Substitutions in a nanobody against a Paracoccus S4 domain protein

The nanobody covered a patch of strands and flanking loops, with a helix at one edge, on an RNA-binding S4 domain-containing protein from Paracoccus. This surface mixed small and hydrophobic side chains with charged ones.

Target sequence: MVETIRLDRWLCHARVFKTRSLAADRIAAGGIRVNGVPCRKPGQELRPGDVVTAAVPGGVRSLRMRAPGARRGPPAEARLLYDDLDAPAGDGAPAAPWPDEDED

Starting nanobody: QVQLQESGGGLVQPGGSLRLSCTASESLLSFHVMGWYRQISGKERELVARIFIRSGVTDYSDSVKGRFTITRDNTKNTVYLQMNSLKRGDTAVYYCNALVVEGYNFNDIWGQGTQVTVSS

Co-folded model of the target and the binder:
Amino acid sequence: MVETIRLDRWLCHARVFKTRSLAADRIAAGGIRVNGVPCRKPGQELRPGDVVTAAVPGGVRSLRMRAPGARRGPPAEARLLYDDLDAPAGDGAPAAPWPDEDED
Amino acid sequence: QVQLQESGGGLVQPGGSLRLSCTASESLLSFHVMGWYRQISGKERELVARIFIRSGVTDYSDSVKGRFTITRDNTKNTVYLQMNSLKRGDTAVYYCNALVVEGYNFNDIWGQGTQVTVSS
């Protein structure tokens, strides 16, 4: 019923990393966890409800996947692909914007 | 060196309650997420509950939803697990965990565990 997506592609669609290649490199290097478990496979399939934790410049991001997304779109589109577990949704306080540029 | 100290385990009857505590040797704000895992005899360690320190967002395994509640007290550097409506299947060693990020790597910090036994 629900669509799955490769971890490296989803991290690019969600704008966690600027490119799929950078995402794949960080996965292989051990900077990503899926559902609390270290993941070194860029092709690991994600499903809605999975939690991805990524070590990025400036900290750590924990995101619950909502949808695979069709592409790496603009930031507003990317934010629809996940729930940000580091910022309470709908609590009345706006979340800090997810940076459009991750690094470099 | 960061240390985690669990307490509050013990023997309880089915339907009973226990409250676990986990005190860190430094500020909870040093951690990305803290939580509780358990190891049922003969099984792999599994997530029970976690709290994302910056946001306060909580996450629970399906087996404990509605029965267990994770909370924190940043002023005491302590995370709590309130366990209600305990069942025999909740018998396990419960471990506190904290996740720290160093550069692009994650480090887990584990407590030594506290036994919870649910038996009549």
């Amino acid at each position: 019923m629900v669509e799955t997506i490769r971890l490296d592609r989803w991290l690019c669609h969600a704008r966690v990393f600027k490119t799929r290649s950078l995402a794949a490199d960080r996965i292989a290097a051990g900077g990503i966890r899926v559902n609390g478990v270290p993941c070194r496979k860029p092709g690991q399939e994600l499903r809605p409800g999975d939690v991805v934790t990524a070590a990025v410049p400036g900290g750590v991001r924990s995101l619950r996947m909502r949808a695979p997304g069709a592409r790496r779109g603009p930031p507003a589109e990317a934010r629809l692909l996940y729930d940000d577990l580091d910022a309470p949704a709908g609590d009345g306080a706006p979340a800090a914007p997810w940076p459009d540029e991750d690094e470099d | 060196q960061v240390q985690l100290q669990e307490s509050g385990g013990g023997l309880v009857q089915p339907g009973g309650s226990l409250r676990l505590s986990c005190t860190a040797s430094e500020s909870l704000l040093s951690f990305h997420v803290m939580g509780w895992y358990r190891q049922i005899s003969g099984k792999e360690r599994e997530l029970v509950a976690r709290i994302f320190i910056r946001s306060g967002v909580t996450d629970y395994s399906d087996s404990v939803k509605g029965r267990f509640t994770i909370t924190r007290d940043n002023t005491k550097n302590t995370v709590y697990l309130q366990m209600n409506s305990l069942k025999r299947g909740d018998t396990a060693v419960y471990y506190c965990n904290a996740l720290v990020v160093e550069g692009y790597n994650f480090n887990d910090i584990w407590g030594q565990g506290t036994q919870v036994t649910v038996s009549s």

All structures were modeled, so every effect on binding is a prediction rather than a measurement. Residues are numbered sequentially along each chain, not by an antibody scheme. Substitutions were always in the nanobody, and each mutant was built on and compared with the best design so far, the incumbent.

The first substitution was H32L in CDR1, where the histidine rested against target V60. Predicted affinity decreased, and the starting design stayed. The mutant had no reliable bound model, so one can only infer that the site favored histidine's flat, polar ring over a branched hydrocarbon.

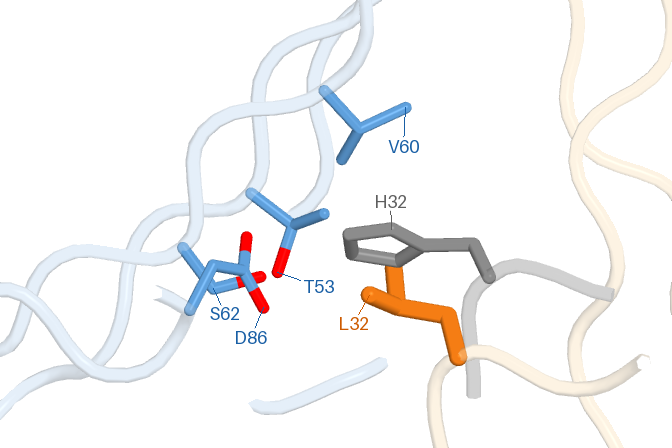
H32L near target T53, V60, S62 and D86, with the old side chain in gray, the new one in orange and target residues in blue. Only one of the repeated predictions is pictured each time, with dashes for its possible hydrogen bonds; a bond that most other predictions lack is treated as absent in the text.

L29S in CDR1 was paired with Y104L in CDR3. L29 had no lasting contact with the target, while Y104 lay against target R26, V56 and P57. This mutant outperformed the start in silico and became the incumbent. S29 remained off the interface, and L104 kept the tyrosine's neighbors while adding a backbone hydrogen bond to R26. A smaller side chain may have let the loop settle closer, although neither substitution was tested alone.

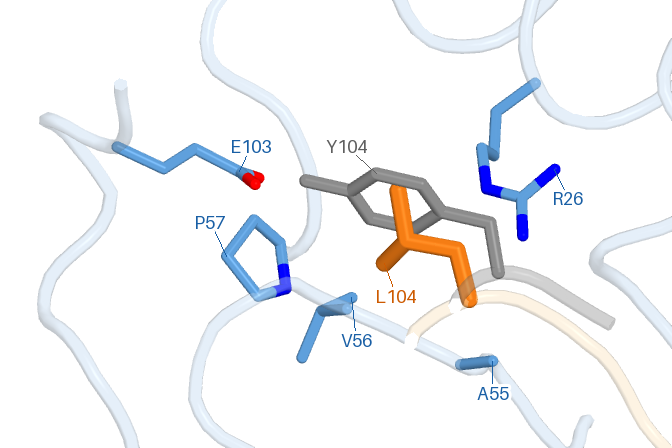
Y104L beside target R26, V56 and P57.

L104E and F106E put two carboxylates into CDR3. L104 had touched target R26, V56 and P57, and F106 had covered target G31, I32, R33, T53, A54, A55 and V60. Predicted affinity was far lower, and the pair was dropped. No dependable complex emerged. Despite the nearby target arginines, burying charge on largely nonpolar surface probably cost too much.

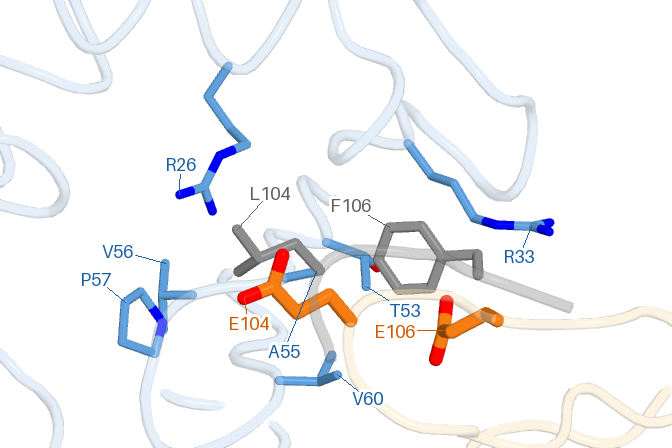
L104E and F106E with target R26, R33, T53, A55, V56, P57 and V60.

F106L alone replaced the ring on that same patch, around target G31, R33 and A55, with an aliphatic group. Predicted affinity was essentially unchanged, so the incumbent kept F106. Leucine reached the same residues except target A54, suggesting that hydrophobic bulk mattered more than aromaticity. Elsewhere, a salt bridge from nanobody D59 to target R64 disappeared at no evident net cost.

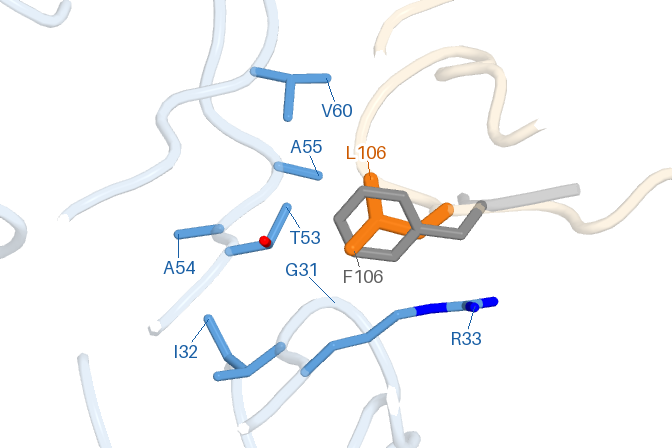
F106L among target G31, I32, R33, T53, A54, A55 and V60.

H32N came with D59Y in CDR2. In the incumbent, H32 touched target V60 and hydrogen-bonded to target S62, while D59 paired with target R64. The combination was predicted to diminish binding sharply and was discarded. It could not be placed on the target with confidence. Since the salt bridge had seemed dispensable, the missing histidine or the added tyrosine bulk were likelier causes.

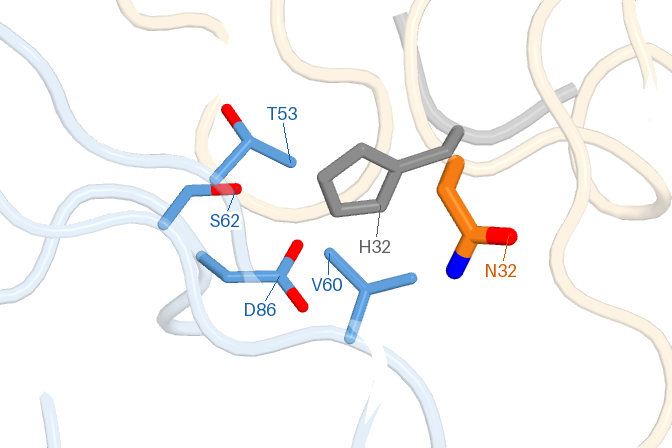
H32N near target T53, V60, S62 and D86.

Another mutant combined R54N in CDR2 with F106L. R54 only grazed target D86, and F106 occupied its patch beside target R33. Predicted affinity held level, and neither substitution was adopted. N54 hydrogen-bonded to the backbone of D86 and L106 made a backbone hydrogen bond to R33, while nanobody R50 lost its packing against target V51. New hydrogen bonds may bring little when they merely replace bonds to water.

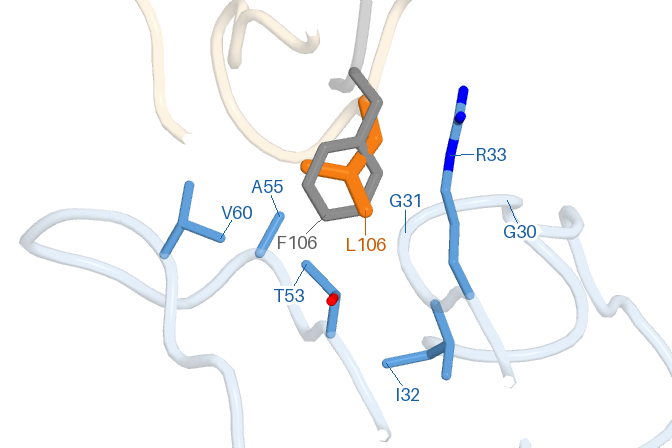
F106L with target G31, I32, R33, T53, A55 and V60.

R50L and F106Y changed a CDR2 arginine that leaned on target N35 and V51, along with the ring covering target G31 and A55. The mutant heavily underperformed the incumbent in silico and was set aside. Its binding mode was uncertain. The tyrosine hydroxyl may have lacked room or a partner, but the loss of arginine could also have contributed.

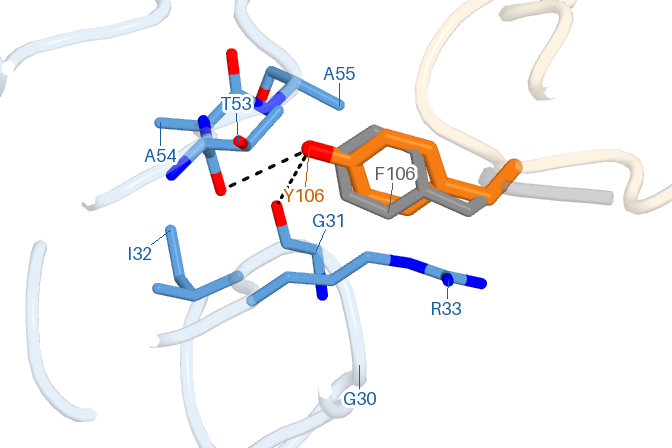
F106Y among target G31, I32, R33, T53, A54 and A55.

L104G and F106L removed the side chain facing target R26, V56 and P57 and shrank the one beside target R33. Predicted affinity stayed about the same, and the incumbent stood. G104 lost the packing but kept the backbone hydrogen bond to R26, and L106 made one to R33. Nanobody R54 gained contact with target W98, while nanobody R50 lost target V51. Because F106L alone was neutral, the side chain at 104 appeared to contribute little.

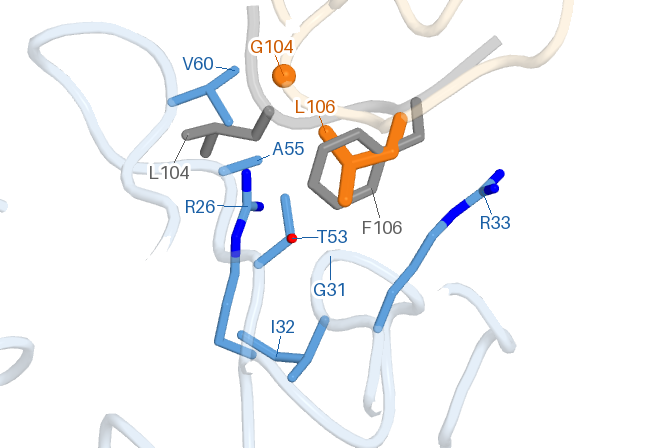
L104G and F106L with target R26, G31, R33, T53, A55 and V60.

D108E lengthened a CDR3 aspartate that formed a salt bridge with target R33. Predicted affinity increased greatly, making this mutant the incumbent. E108 retained the bridge and also packed against the arginine, and nanobody framework residue Y37 gained a hydrogen bond to the backbone of target G36. The extra methylene probably let the charges meet in a geometry that suited the surrounding interface.

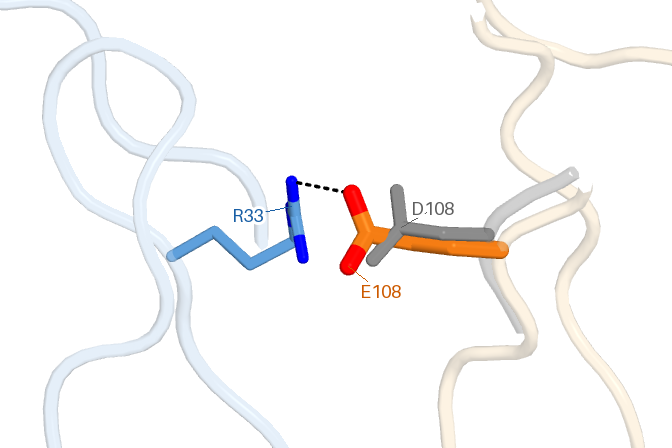
D108E beside target R33.

In CDR2, V57I enlarged a valine that touched target L85. The mutant matched the incumbent in silico, and valine was retained. Isoleucine met the same leucine and nothing new, so its additional carbon apparently found no useful space to fill.

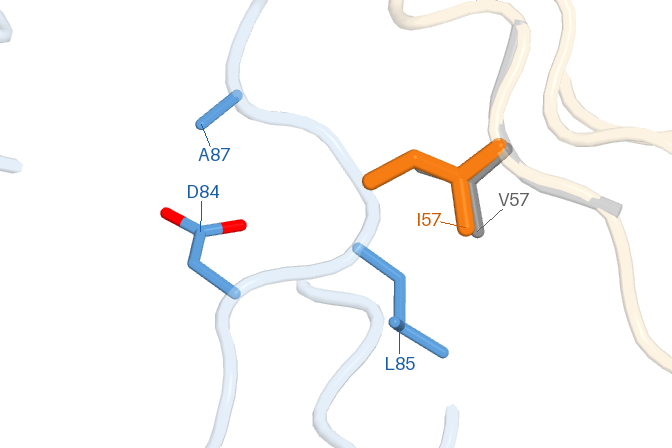
V57I near target D84, L85 and A87.

V100G removed a CDR3 side chain that had no persistent target contact. It was predicted to diminish binding and was not kept. Glycine made no steady contact either, but nanobody L104 lost its packing against target R26, as did nanobody E108 against target R33. The branched valine may have braced the loop in a way that flexible glycine could not.

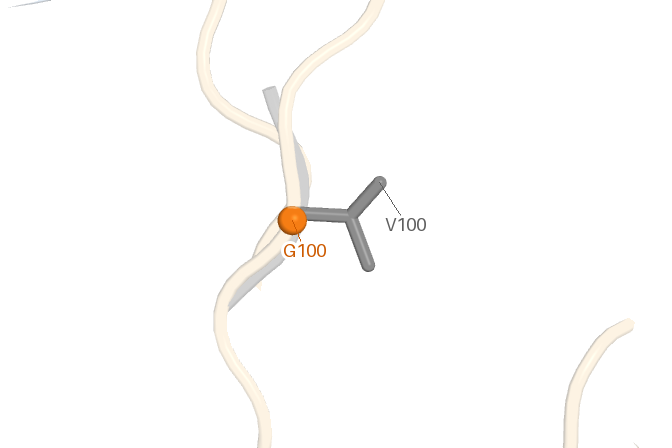
V100G, with no target residue near enough to be drawn.

V33S in CDR1 was combined with R54K. Nanobody V33 had no stable target contact, and R54 brushed target D86 and W98. Predicted affinity was higher, and both substitutions passed into a new incumbent. S33 stayed off the target and K54 only skimmed D86. Nanobody H32 gained a hydrogen bond to D86, while L104 lost its backbone bond to target R26 and F106 lost target V60. A shift around H32 might explain the gain, but neither substitution could be credited alone.

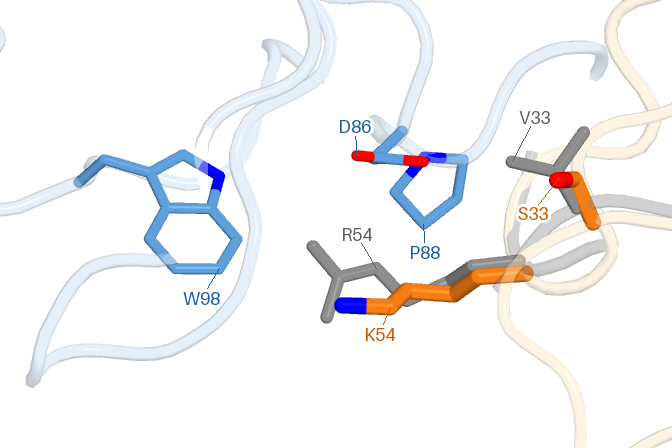
V33S and R54K with target D86, P88 and W98.

S55D altered a CDR2 serine that hydrogen-bonded to the backbone of target L85 and lay against target D86. Predicted affinity decreased steeply, so serine stayed. Aspartate made only glancing contact with target L85, D86 and A87. It probably suffered both from lacking a hydrogen bond donor and from repulsion by D86.

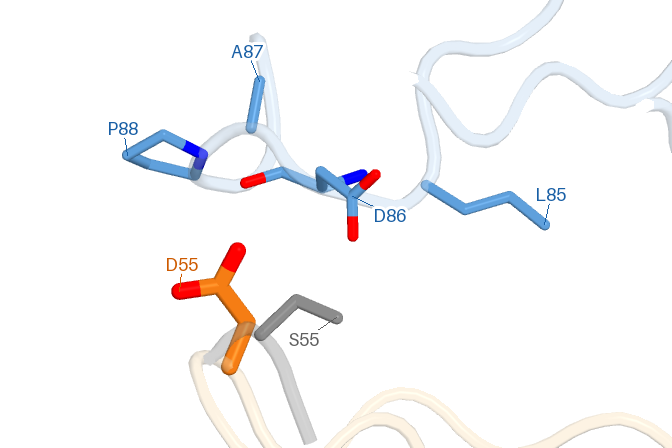
S55D beside target L85, D86, A87 and P88.

R50H was tried with F106Y. By then R50 only lightly touched target N35, G36, V51 and T53, whereas F106 sat on target G31, R33, T53, A54 and A55. Predicted affinity was much lower, and the incumbent remained. Modeling gave no trustworthy bound arrangement. Tyrosine was the shared suspect in this mutant and the earlier one with R50L, but both also removed R50, leaving the cause unresolved.

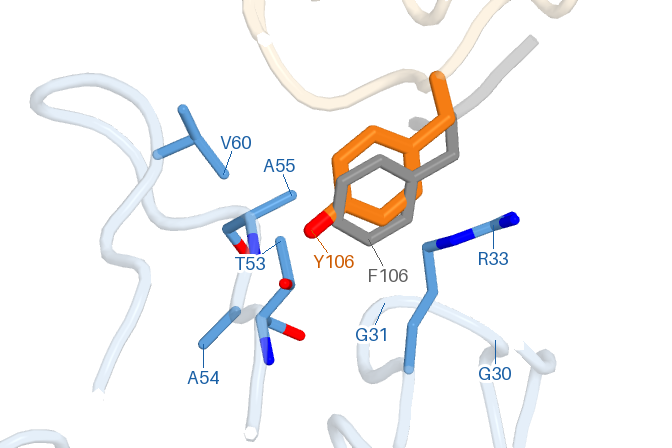
F106Y among target G31, R33, T53, A54, A55 and V60.

F52I in CDR2 accompanied N105A in CDR3. F52 pressed against target S62 and L85, while N105 scarcely reached target A55. The pair underperformed by a wide margin in silico and was rejected. I52 kept L85 but lost S62, A105 still grazed A55, and nanobody F106 regained target V60. Loss of the broad ring at 52 was a plausible cause, although N105 may have helped shape its loop.

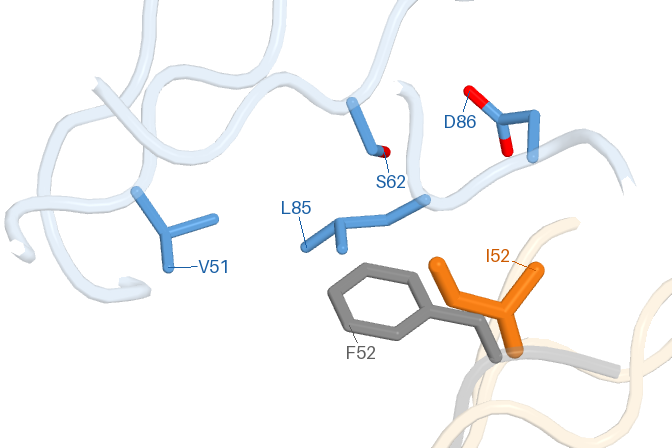
F52I near target V51, S62, L85 and D86.

L99M exchanged a CDR3 leucine that rested on target R33. The substitution was predicted to diminish binding, and leucine was kept. Methionine touched the same arginine, so the contacts did not explain the difference.

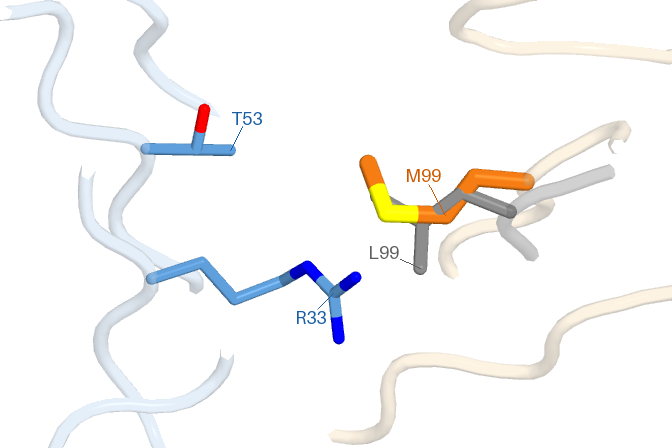
L99M beside target R33 and T53.

T58W and F106W introduced two tryptophans. T58 in CDR2 had marginal contact with target R64, and F106 covered target G31, R33, T53, A54 and A55. A large decrease in predicted affinity left the incumbent in place. W58 made a backbone hydrogen bond to R64. W106 reached target V60 but lost T53 and A54, and nanobody L99 came away from R33. The indole may have been too large for the patch, though its effect was not isolated.

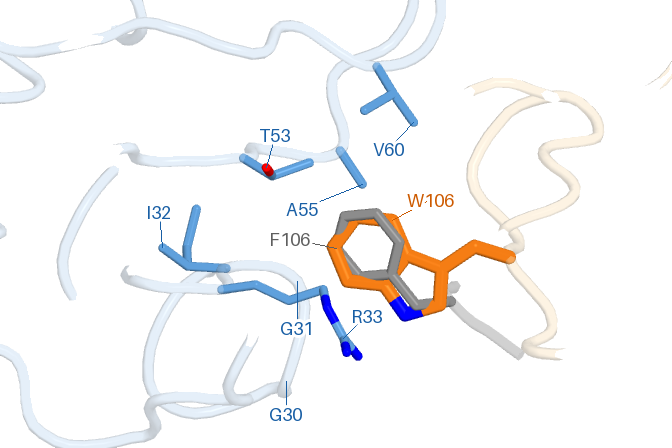
F106W among target G31, I32, R33, T53, A55 and V60.

L104F and F106E placed a ring where leucine met target R26, V56 and P57, and a charge where phenylalanine met the patch around target A55. Predicted affinity was far lower, and neither was carried forward. No convincing complex was modeled. Both mutants containing E106 fared this way, consistent with a penalty for burying charge, although each also changed position 104.

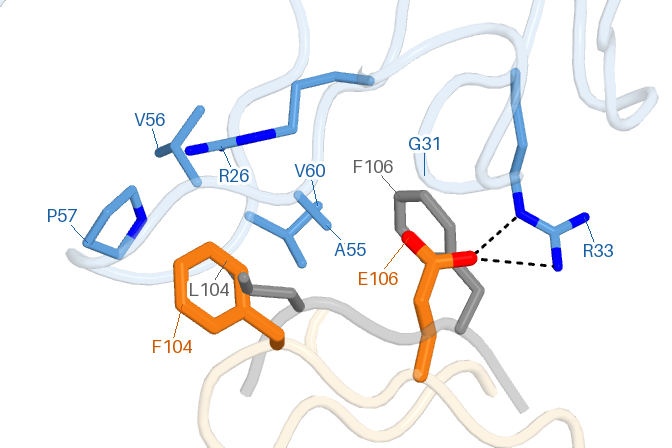
L104F and F106E with target R26, G31, R33, A55, V56, P57 and V60.

The best design overall carried L29S, V33S, R54K, Y104L and D108E. Its interface was modeled with confidence, and its predicted affinity was far higher than that of the start.

Final nanobody: QVQLQESGGGLVQPGGSLRLSCTASESLSSFHSMGWYRQISGKERELVARIFIKSGVTDYSDSVKGRFTITRDNTKNTVYLQMNSLKRGDTAVYYCNALVVEGLNFNEIWGQGTQVTVSS

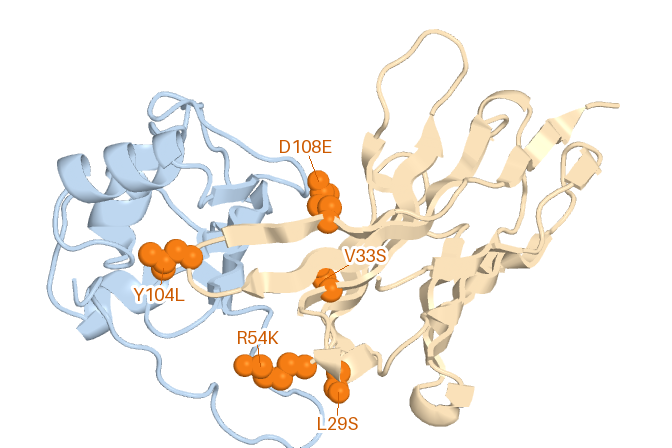
The final complex, with the target in pale blue, the nanobody in pale orange and side chains that differ from the start as orange spheres.

Taken together, the predictions favored a binder that surrounded target R33 with CDR3. The clearest gain came from glutamate rather than aspartate at nanobody position 108, and leucine was preferred to methionine at 99. Position 106 suited a moderately sized hydrophobic residue, either phenylalanine or leucine. Position 104 tolerated glycine as well as leucine, whereas valine at 100 appeared to support the loop without steadily touching the target.

Around target V60, S62, L85 and D86, the predictions favored histidine at nanobody position 32, serine at 55, valine or isoleucine at 57 and probably phenylalanine at 52. They argued against leucine at 32, a negative charge at 55 and glycine at 100. On the less direct evidence of paired substitutions, they also discouraged replacing R50 or putting glutamate, tyrosine or tryptophan at 106.